The target is the bacterial pyrroloquinoline quinone biosynthesis protein PqqD: MDPTPTGTTRTTSGTRPFVEVSGTDRPRLARHVRLAYSRTRQRPVLLHPETVVVLNGSGAEILKLCDGRHTVAEIMAELGTRYESVPDDQVRRFLARLVARRWVELADG

The starting binder is a nanobody: QLQLVESGGGLVQAGGSMRLSCAASRNSNFDGMGWHRQAPGKQRELVAKIGAFKTTYADSVKGRFTISRDNTKNTVYLQMNSLKVEDTAVYYCAAEMDYGGNEYWGQGTQVTVSS

The site on PqqD combines a strand carrying V53 and V54, a loop at N56, and a largely hydrophobic patch of helix and loop residues, including I62, L79, Y83 and F94. Around these lie the target's Q90, R43, R93 and R97. Numbering is sequential along each chain and follows no antibody scheme. All structures and binding outcomes here are computed, not measured.

What happens with F53->M? In the binder's CDR2, F53 rests against target S58, I62, L79, Y83, V86 and P87.

Result: The mutant ranks worse than the start, which remains the working design. No reliable pose emerges. Flexible methionine may cover this patch less well than a flat ring.

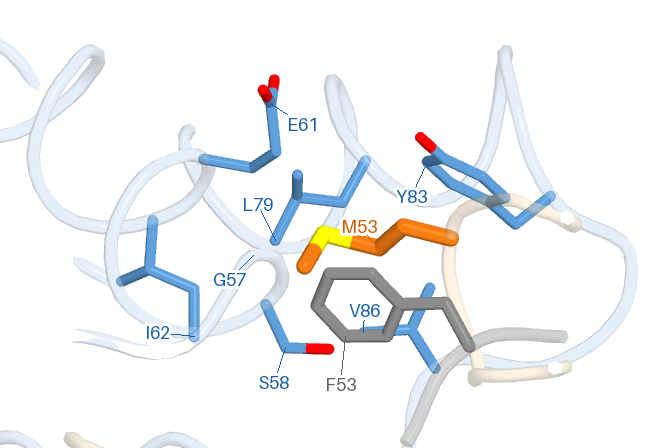
F53->M near target I62, L79 and Y83, with the old side chain gray, the new one orange and target residues blue. The close-ups each come from a single predicted structure, whose polar contacts are dashed; only those that persist from model to model count as bonds in the text.

How does F30->L fare in CDR1? Binder F30 hydrogen-bonds to target Q90 through its backbone.

Result: It comes out behind in the prediction, with its placement uncertain. A backbone bond alone does not explain why the side chain matters.

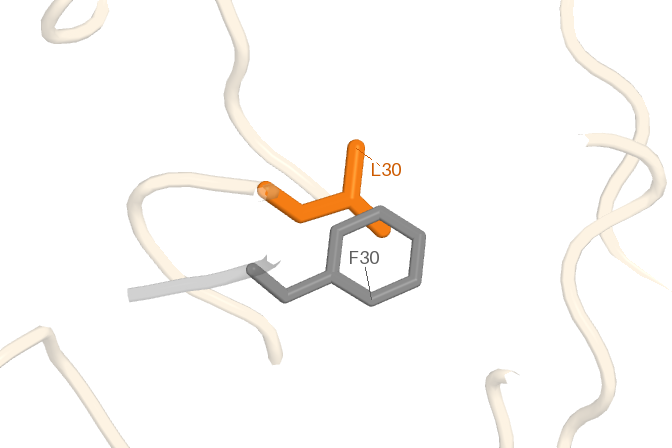
F30->L, with no target residue close enough to draw.

What does F53->Y do? It adds a hydroxyl to the binder ring lying against target I62, L79 and Y83.

Result: The modelled interface deteriorates, and the pose is unreliable. A polar group may be costly to bury among these side chains.

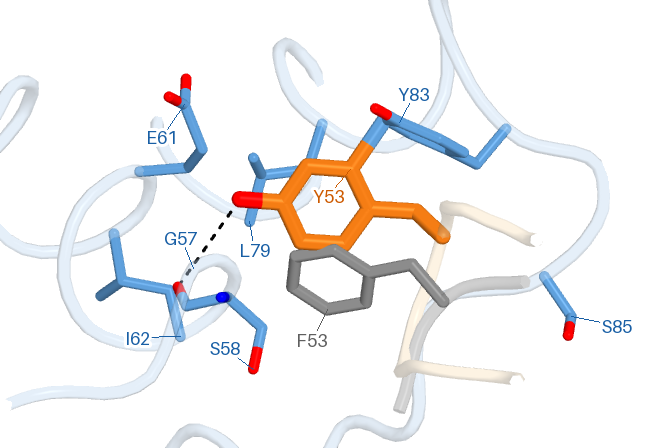
F53->Y beside target S58, I62, L79 and Y83.

What about D31->S in CDR1? Binder D31 only grazes target N56 and Q90.

Result: This mutant ranks worse and cannot be placed with confidence. Such faint contacts offer little explanation.

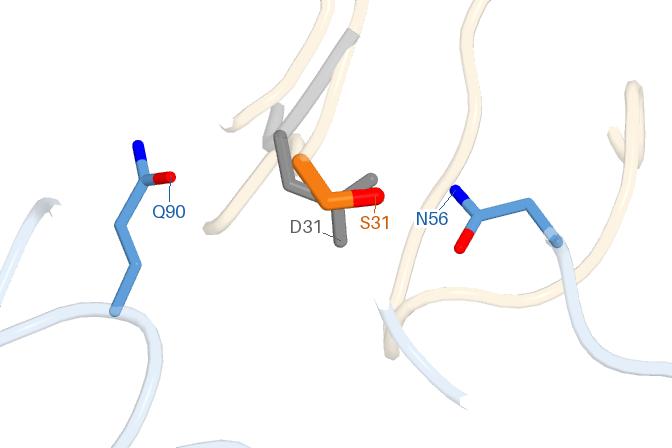
D31->S with target N56 and Q90.

How does E103->D compare? This CDR3 glutamate forms a salt bridge with target R43.

Result: The substitution is predicted to be damaging and leaves the pose in doubt. Aspartate keeps the charge but is one carbon shorter, so it may reach the arginine less easily.

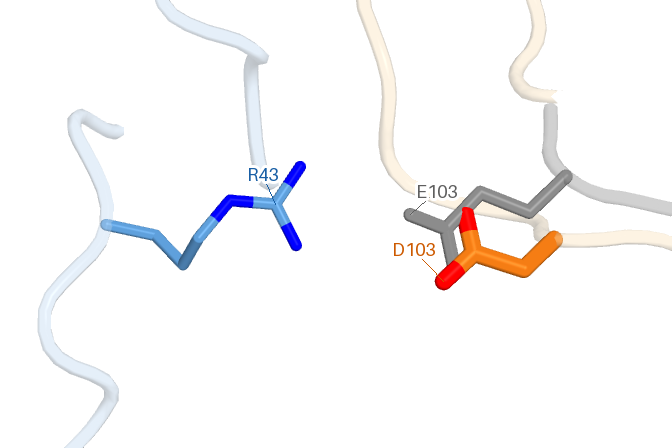
E103->D with target R43.

What follows from G100->L? In CDR3, G100 lightly brushes target R43, V54, L55 and N56.

Result: The modelled interface improves, and this mutant becomes the working design. L100 makes light contact with target V53 through N56, F94 and R97. Binder E96 now presses against target N56, while target Q90 gains a hydrogen bond from binder Y99 and loses the one from binder F30. Leucine may help by filling spare room or by restraining a flexible loop.

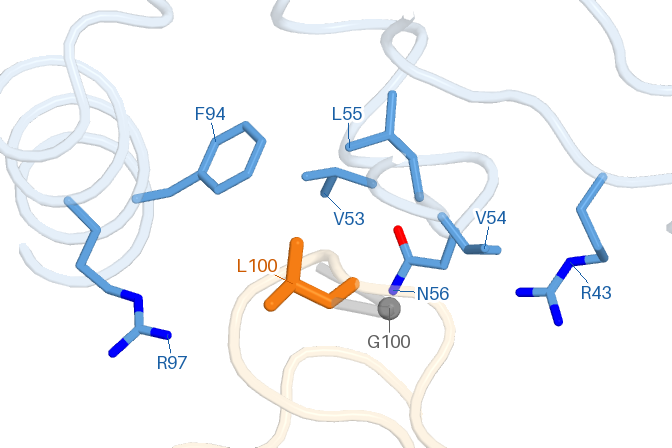
G100->L near target V54, L55, N56 and F94.

And L100->P at the same position? The binder's leucine skims target V53 through N56, F94 and R97.

Result: Proline ranks far worse and yields no dependable pose, so leucine stays. The flanking binder residues Y99 and G101 bond to the target's backbone, and proline's constrained ring plausibly distorts that pairing.

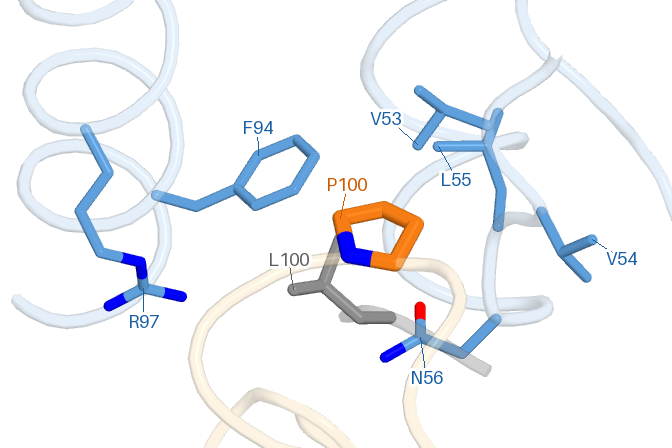
L100->P near target V54, L55, N56 and F94.

What is the effect of A52->I in CDR2? Binder A52 sits just within reach of target S58 and P87.

Result: The mutant comes out far behind in the prediction, without a trustworthy placement. A bulky, branched side chain may crowd the spot next to binder F53.

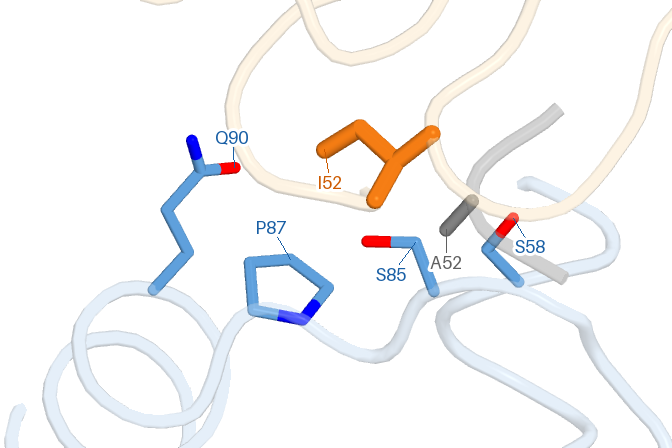
A52->I with target S58, S85, P87 and Q90.

How does Y99->F fare in CDR3? Binder Y99 lies against target S58, G59, I62, Q90, V91 and F94, hydrogen-bonds to Q90, and pairs backbone to backbone with N56.

Result: It ranks far better and is carried forward alongside L100. F99 keeps the packing and the backbone bond, giving up the hydrogen bond to target Q90. Burying the hydroxyl in this mostly nonpolar pocket probably costs more than that bond repays.

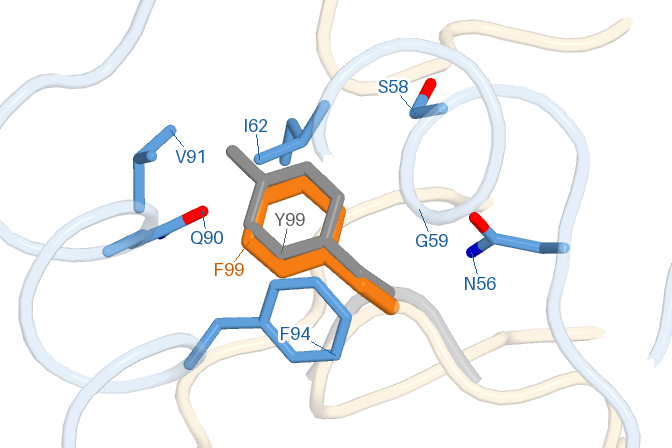
Y99->F among target I62, Q90, V91 and F94.

What happens with F30->G? In the working design, binder F30 makes only marginal contact with target Q90.

Result: The modelled interface deteriorates, and G30 has no lasting contact with the target. Since leucine also falls behind, the ring may help shape CDR1, although the contacts do not establish this.

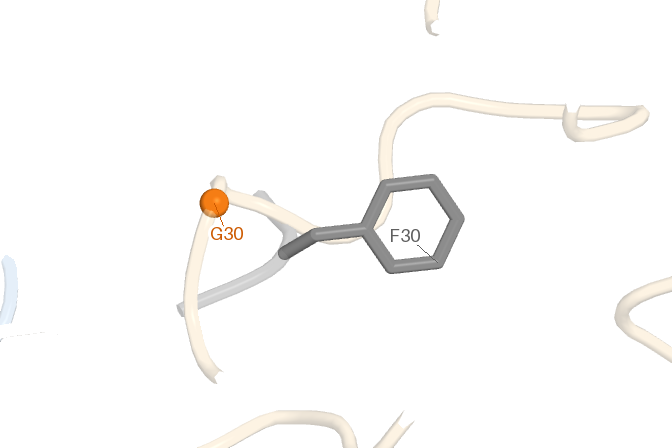
F30->G, with no target residue near enough to show.

What does N29->D do in CDR1? Binder N29 grazes target Q90 and R93.

Result: The substitution is predicted to be advantageous and joins the working design. D29 forms a salt bridge with target R93 and both packs against and hydrogen-bonds to Q90. Binder F30 also regains its backbone bond to that glutamine. The likely benefit is a negative charge beside an arginine, with almost no change in size.

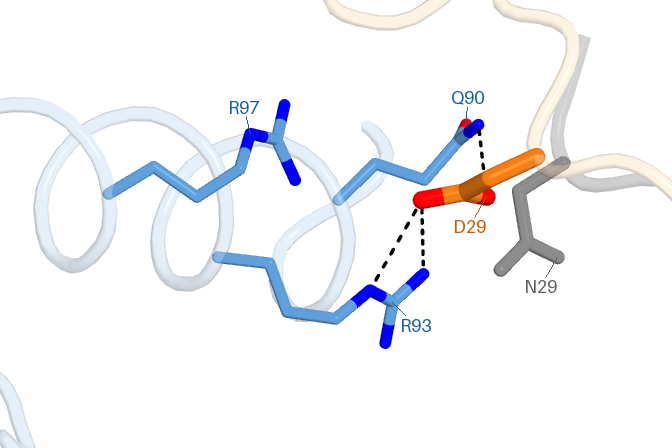
N29->D with target Q90, R93 and R97.

How does F53->T compare? The binder's ring still covers the target patch around I62, L79, Y83 and V86.

Result: Threonine ranks far worse, and its pose is unresolved. Small and polar, it presumably leaves much of the patch uncovered.

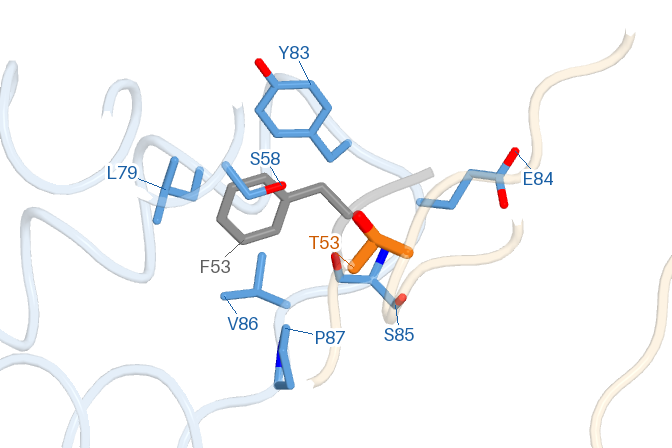
F53->T, laid onto the earlier design's pose, near target L79, Y83 and V86.

What about D31->Q? Binder D31 now hydrogen-bonds to target N56.

Result: The modelled interface deteriorates sharply. Q31 instead bonds to and leans on target Q90. Backbone bonds from binder F30 to target Q90 and from binder G101 to target R43 disappear, while binder D98 gains one to target N56 and binder L100 settles against target F94. With serine also behind, the position seems to favor aspartate's particular length and charge.

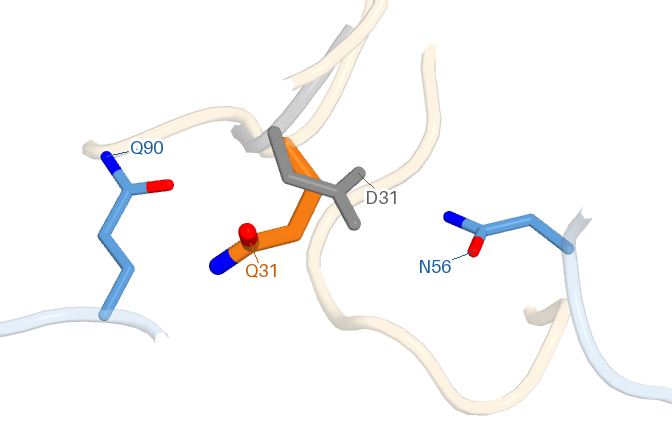
D31->Q with target N56 and Q90.

What follows from D29->F? Binder D29 holds a salt bridge to target R93 and a hydrogen bond to Q90.

Result: This is predicted to be strongly damaging. F29 lies against target P87 and Q90 but makes neither polar link. Binder F30 loses its bond to target Q90, and binder A52 its packing with target P87. Nonpolar contact appears to be a poor replacement for the charge pair.

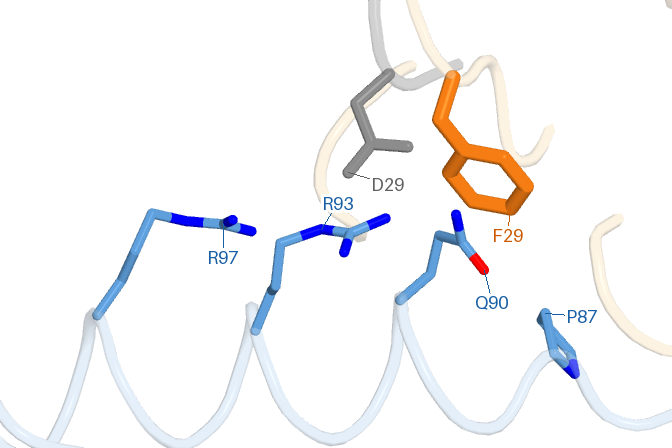
D29->F near target P87, Q90 and R93.

What is the effect of A52->G? The binder's methyl group now rests on target P87.

Result: Glycine comes out behind in the prediction. It trades that packing for a backbone hydrogen bond to target S58, which apparently does not make up for the lost contact or the added flexibility.

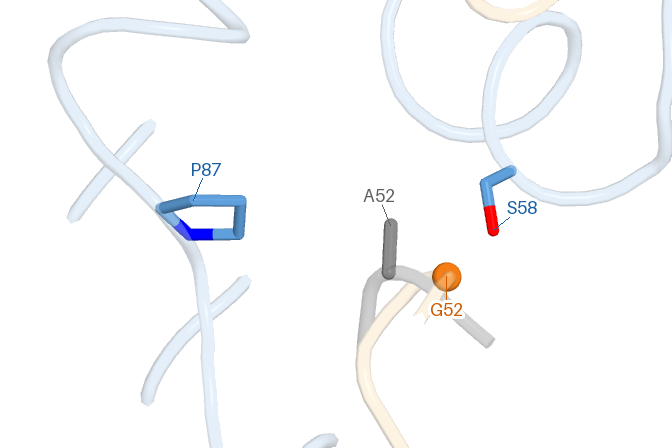
A52->G with target S58 and P87.

How does A52->R fare? The same binder alanine, against target P87, gives way to a long, charged side chain.

Result: The mutant ranks far worse. R52 still meets target P87, but binder F53 exchanges contact with target I62 for E61. Binder D29 loses its salt bridge and F30 its backbone bond, although binder L100 gains a backbone bond to target N56. As with isoleucine, bulk is the likely problem, here apparently shifting neighboring contacts.

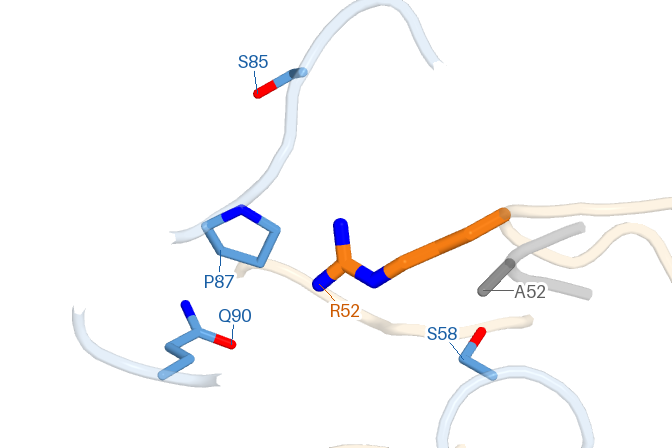
A52->R, with the old binder laid onto the new pose, near target S58, P87 and Q90.

The best design overall carries N29->D, Y99->F and G100->L. It ranks far better than the start, and its interface is predicted with moderate confidence.

Its sequence is: QLQLVESGGGLVQAGGSMRLSCAASRNSDFDGMGWHRQAPGKQRELVAKIGAFKTTYADSVKGRFTISRDNTKNTVYLQMNSLKVEDTAVYYCAAEMDFLGNEYWGQGTQVTVSS

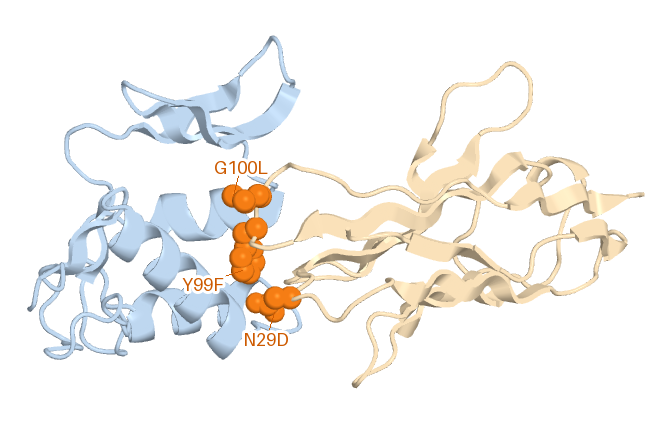
The final complex, with the target pale blue, the binder pale orange and side chains that differ from the start as orange spheres.

Against PqqD, the predictions favor a binder anchored by two phenylalanines: F53 on the target's I62, L79 and Y83 patch, and F99 beside target I62, V91 and F94. Tyrosine ranks lower at both. Around these anchors, they favor acidic side chains of suitable reach, with binder D29, D31 and E103 suited to target R93, N56 and R43 respectively, although the E103 bridge is seen in the starting design and is not among the final contacts. Binder E96 and D98 pair with target R43 and R97 in the final model, but no mutant tests them.

The predictions also favor leucine at binder position 100, between the residues that pair with the target's backbone, along with a compact alanine at 52 and phenylalanine at 30. They argue against proline at 100, bulk at 52, a flexible or small polar side chain at 53, loss of the acid at 29 or 31, and glycine at 30, 52 or 100.